The starting design was an antibody Fv modelled against a DUF1330 domain-containing protein from Pseudomonadota.

Target sequence: MAAYLIADVDITDAAVFEEYRRDVPATEARYGGRYIARGGATKVLEGDWEPHRLVIVEFPNMASLMEWYDSPEYGRLKAIRERSARTRIIALEGMIPTD

Starting design: VH: EVQLVQSGAEVKKPGESLKISCKGSGYTSTRLYVAWVRQMPGKGLEWMGMILFILSYTRYSPSFQGQVTISADKSITTAYLQWSSLKASDTAMYYCARDYDPTSHSLAYWGQGTLVTVSS VL: DIVMTQTPLSSPVTLGQPASISCRSSQSLFYSNGNNYLSWLQQRPGQPPRLLIYKASNRASGVPDRFSGSGAGTDFTLKISRVEAEDVGVYYCMQGLDFPYTFGGGTKVEIK

The heavy chain (HC) lay mainly along target D23 to G33, a helix and the loop after it, and surrounded target R30. The light chain (LC) covered target D70 to R76, centring on P72. Numbering is sequential along each chain. All structures were computed, and the effect of each change was judged from a predicted interface, not measured.

## Variant 1: LC Y31E

LC Y31 in CDR-L1, which rested against target S71 and P72, became glutamate. The variant came out far behind in the prediction and could not be placed reliably on the target. A charged side chain probably substitutes poorly for a ring lying against proline.

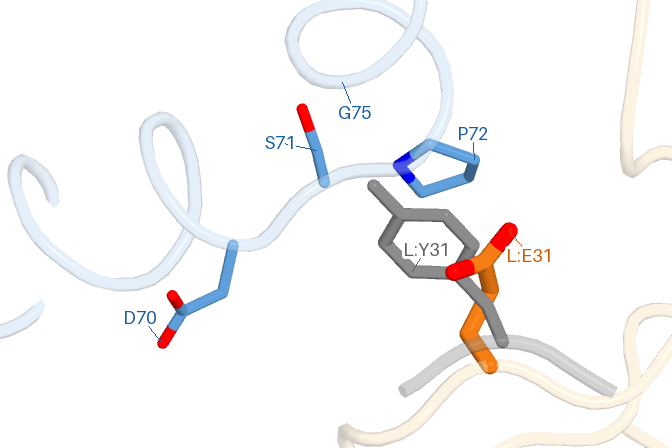
LC Y31E overlaid on the baseline pose near target S71 and P72, with the old side chain gray, the new one orange and target residues blue. Each close-up shows one of several predicted models, with close polar atoms joined by dashes; the discussion ignores those that don't recur across predictions.

## Variant 2: LC N33Y

Tyrosine replaced LC N33, a CDR-L1 residue hydrogen-bonded to the backbone of target D70. Predicted affinity was lower. Tyrosine still touched and hydrogen-bonded to D70, but the backbone bond was gone, suggesting that the short amide fitted better.

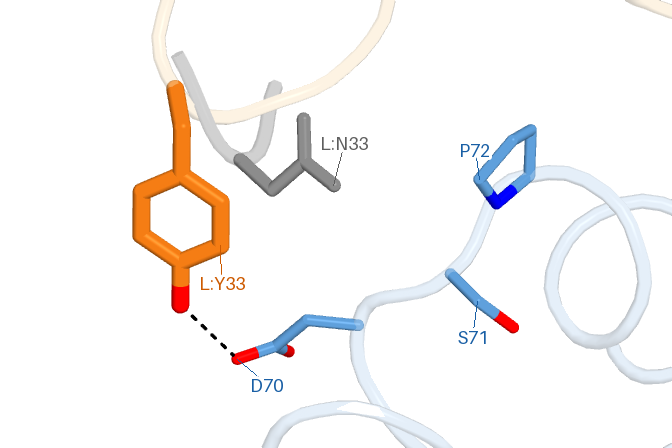
LC N33Y beside target D70, S71 and P72.

## Variant 3: HC H105T

HC H105 in CDR-H3, which touched target P72 and hydrogen-bonded to E73, became threonine. The change was predicted to be neutral and was not kept. Threonine only grazed target R30, but HC Y33 gained a hydrogen bond to target E73, possibly compensating.

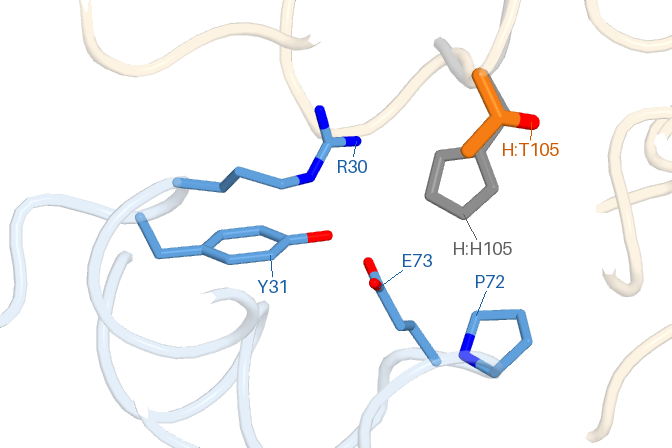
HC H105T among target R30, Y31, P72 and E73.

## Variant 4: LC N33Y and D98Q

LC N33Y, at the contact with target D70, was combined with LC D98Q in CDR-L3, where aspartate formed a salt bridge with target R76. The pair was predicted to be deleterious. Tyrosine again lost the backbone bond, and glutamine hardly reached R76. Since N33Y had fallen behind alone, the value of the salt bridge remained unclear.

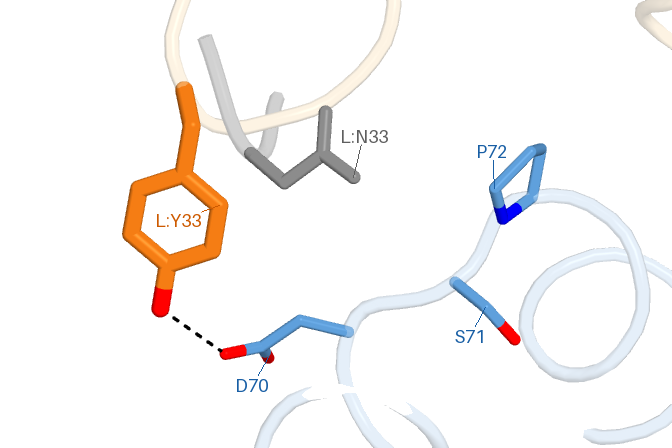
LC N33Y in the paired variant, near target D70, S71 and P72.

## Variant 5: HC F53P and Y100D

HC F53 in CDR-H2 became proline, and HC Y100 in CDR-H3 became aspartate. Neither aromatic residue had consistently touched the target. The variant came out ahead in the prediction and became the baseline. The new residues made no lasting contact either, and HC L55 lost touch with target A29. The contacts did not explain the gain; altered loop shape was possible, but neither change was tested alone.

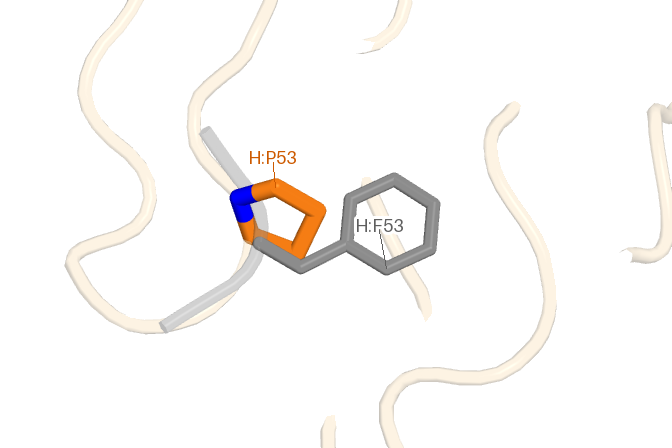
HC F53P, with no target residue close enough to draw.

## Variant 6: LC F99E

Glutamate replaced LC F99, a CDR-L3 residue without stable target contact. Predicted affinity was higher, and the change was carried forward. Glutamate also lacked a regular target partner, so the effect was presumably indirect.

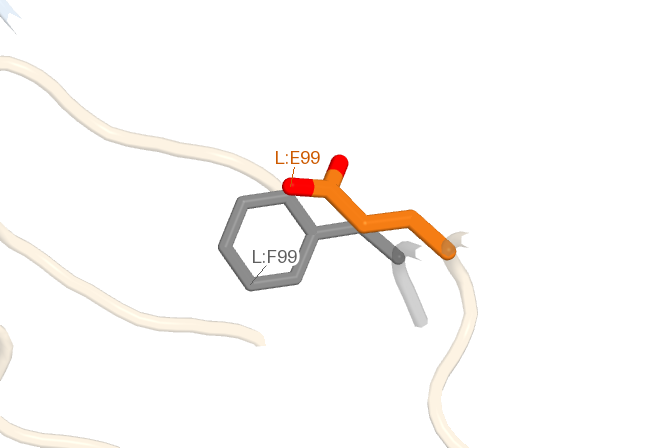
LC F99E, with no target residue within drawing range.

## Variant 7: HC L55R and D99A

HC L55 in CDR-H2, lying against target P25 and A26, became arginine, while HC D99 in CDR-H3, salt-bridged to target R30, became alanine. Together they were predicted to be severely damaging, and no dependable pose emerged. Alanine cannot pair with R30, and arginine brought charge to a nonpolar patch; either could have been responsible.

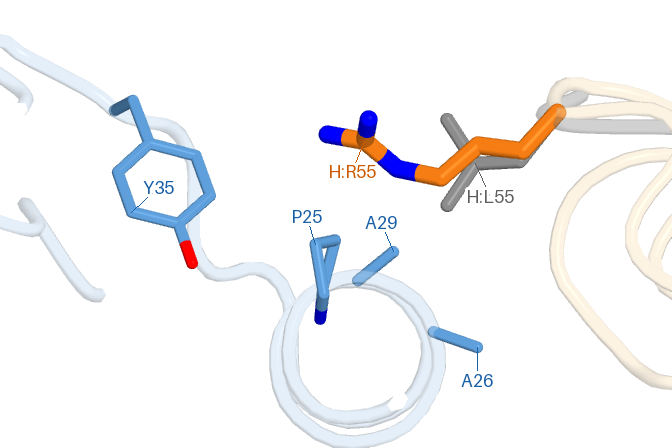
HC L55R overlaid on the baseline pose near target P25, A26 and A29.

## Variant 8: HC T28N and H105T

HC T28 in CDR-H1, which had no regular target contact, became asparagine, and threonine again replaced HC H105 beside target P72 and E73. The combination was predicted to be tolerated, leaving the baseline unchanged. Asparagine stayed unengaged, threonine brushed target R30, and HC T103 loosened from target E67. The histidine's contacts again appeared dispensable.

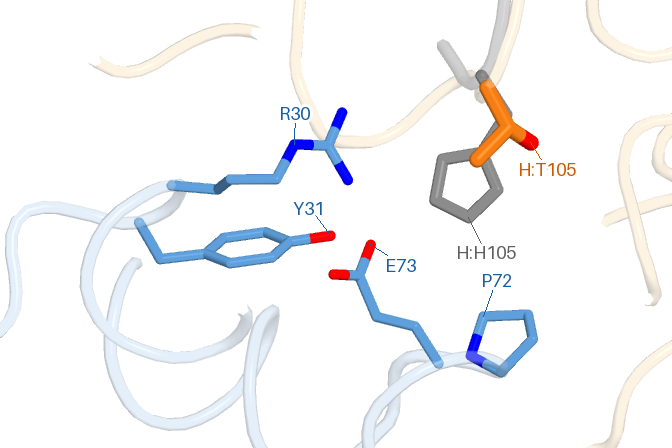
HC H105T in the paired variant, with target R30, Y31, P72 and E73.

## Variant 9: HC Y33F

HC Y33 in CDR-H1, which lay against target R30, became phenylalanine. The variant came out about level in the prediction and was not adopted. The ring still met R30, although HC L52 no longer did, suggesting that the hydroxyl contributed little.

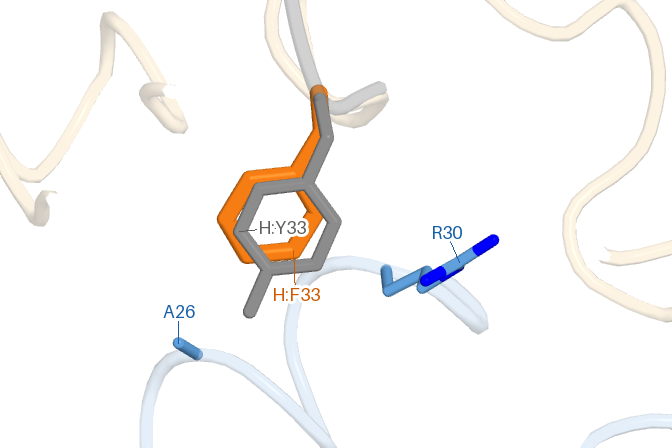
HC Y33F next to target A26 and R30.

## Variant 10: HC D99E

HC D99, the salt-bridge partner of target R30, was lengthened to glutamate. This was predicted to be beneficial and entered the baseline. The salt bridge persisted, and the extra methylene may have let the carboxylate meet the arginine at a better distance or angle.

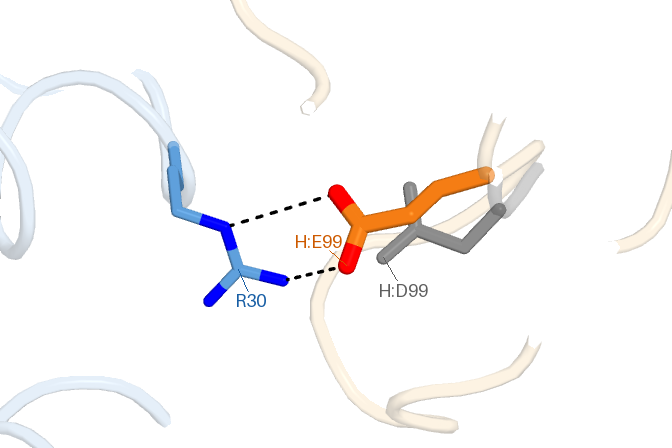
HC D99E facing target R30.

## Variant 11: HC Y57R

Arginine replaced HC Y57 in CDR-H2, which contacted target D23 and A26 and hydrogen-bonded to D23. The variant came out behind in the prediction. Arginine formed a salt bridge with D23 and bonded to the backbone of target R22, but also approached that residue's positive charge. Repulsion and loss of the ring may have outweighed the new bonds.

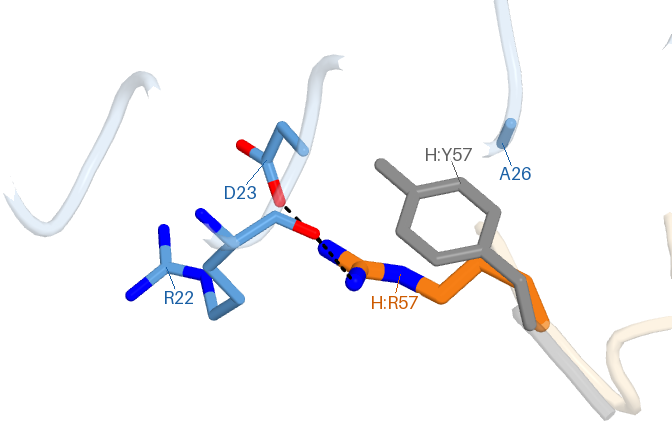
HC Y57R with target R22, D23 and A26.

## Variant 12: LC Y31D

LC Y31, the ring over target S71 and P72, became aspartate. Predicted affinity was much lower. Aspartate retained only the P72 contact. Across the interface, HC R31 and P102 lost hydrogen bonds while HC R59 paired with target D23. As with glutamate here, the result suggested that the ring helped position the whole Fv.

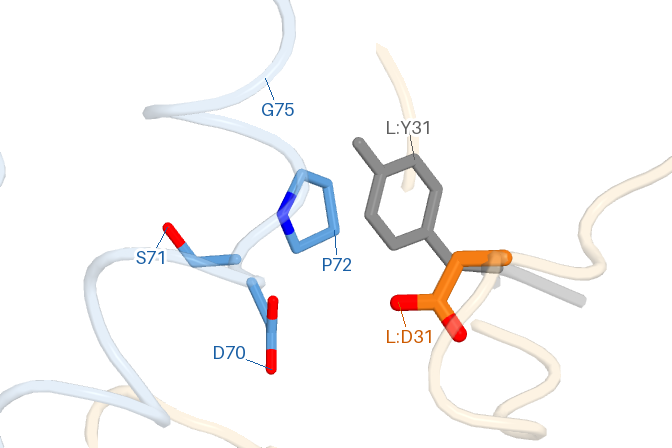
LC Y31D near target D70, S71, P72 and G75.

## Variant 13: HC Y57F and T103R

HC Y57, hydrogen-bonded to target D23, became phenylalanine, and HC T103 in CDR-H3, which skimmed target Y31 and E67, became arginine. The pair was predicted to be damaging. Arginine gained a salt bridge with E67, but phenylalanine could not bond to D23, and HC P102 lost its backbone hydrogen bond to target Y31. These losses may have dominated, though neither change was isolated.

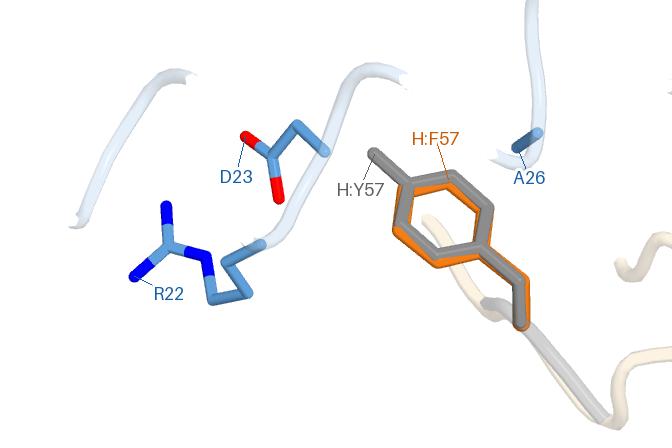
HC Y57F beside target R22, D23 and A26.

## Variant 14: HC P102D

Aspartate replaced HC P102 in CDR-H3, which nestled against target R30 and Y31 and hydrogen-bonded to them through its backbone. The change was predicted to be deleterious. Aspartate made no lasting contact, and HC R31 lost its bonds to the target backbone, although HC H105 now engaged target R30 and Y31. Proline's rigidity probably held the loop in a suitable shape.

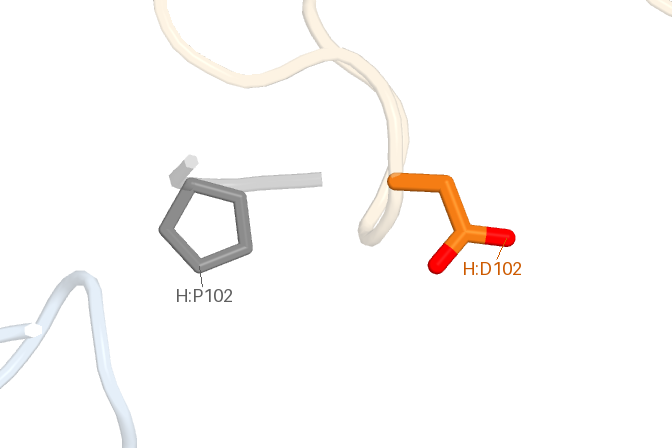
HC P102D, with the baseline laid onto the variant's pose and no target residue near enough to draw.

## Variant 15: HC R31L

HC R31 in CDR-H1, which touched target G32 and hydrogen-bonded to the backbone of A29 and G33, became leucine. The prediction put this variant far behind. Leucine merely leaned on target A29, and HC L55 and P102 lost contacts too. The end of this helix probably needs a hydrogen-bond donor for its exposed carbonyls.

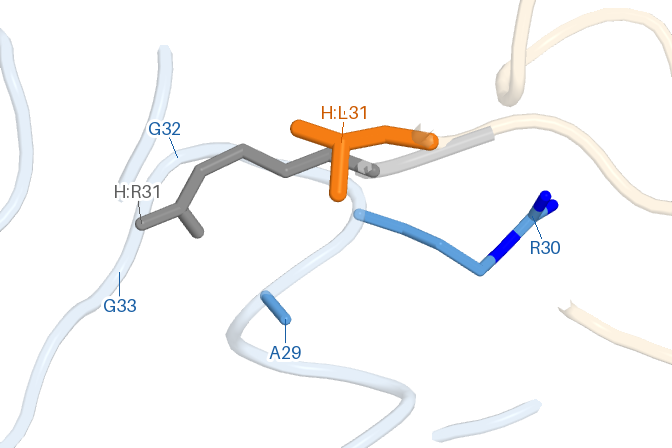
HC R31L near target A29, R30, G32 and G33.

## Variant 16: HC E99N

HC E99, paired with target R30, became asparagine. Predicted affinity was far lower. The shorter, neutral side chain held no target contact, HC L52 slipped off R30, and HC R31 lost its bond to target A29. The salt bridge appeared to steady the surrounding interface.

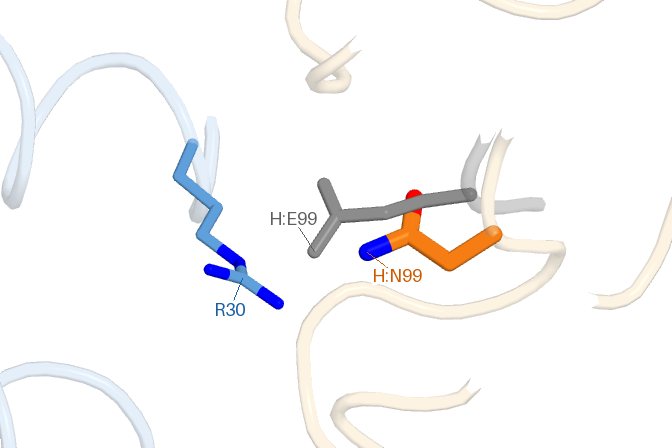
HC E99N with target R30.

## Variant 17: HC R59Y and E99D

HC R59 in CDR-H2, close to the similarly charged target R76, became tyrosine, and HC E99, opposite target R30, reverted to aspartate. The combination was predicted to be strongly deleterious. Aspartate kept the salt bridge and LC E99 gained one with target R76, but tyrosine found no partner and HC L52 lost R30. Variant 10 suggested that the shorter acid explained part of the loss; the share due to R59Y was unresolved.

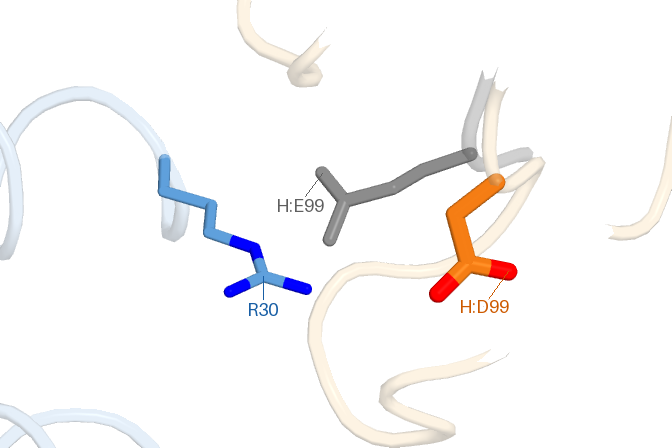
HC E99D opposite target R30.

## The final design and what the predictions favored

The best design was variant 10, carrying HC F53P, D99E and Y100D with LC F99E. It came out far ahead of the start in the prediction, with a confidently modelled interface.

Final design: VH: EVQLVQSGAEVKKPGESLKISCKGSGYTSTRLYVAWVRQMPGKGLEWMGMILPILSYTRYSPSFQGQVTISADKSITTAYLQWSSLKASDTAMYYCAREDDPTSHSLAYWGQGTLVTVSS VL: DIVMTQTPLSSPVTLGQPASISCRSSQSLFYSNGNNYLSWLQQRPGQPPRLLIYKASNRASGVPDRFSGSGAGTDFTLKISRVEAEDVGVYYCMQGLDEPYTFGGGTKVEIK

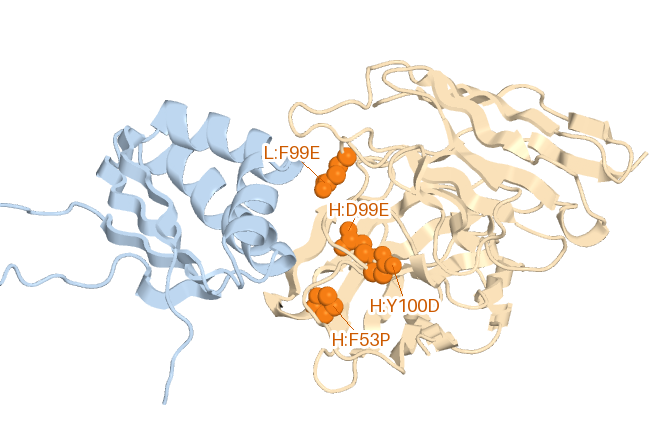
The final complex, with the target pale blue, the binder pale orange and side chains differing from the start as orange spheres.

The predictions favored an acid at HC 99 to pair with target R30, preferably glutamate; arginine at HC 31 to bond to the backbone of target A29 and G33; and tyrosine at LC 31 against target S71 and P72. Around these, they preferred a rigid proline at HC 102, tyrosine at HC 57 beside target D23, and a compact asparagine at LC 33. HC H105 and the hydroxyl of HC Y33 appeared dispensable, while replacing aromatic residues outside the direct contacts helped for unexplained reasons.

The predictions argued against acids at LC 31 or HC 102, leucine at HC 31, a neutral residue at HC 99, and arginine at HC 57 near target R22. Variants that gained a salt bridge while giving up established contacts still came out behind.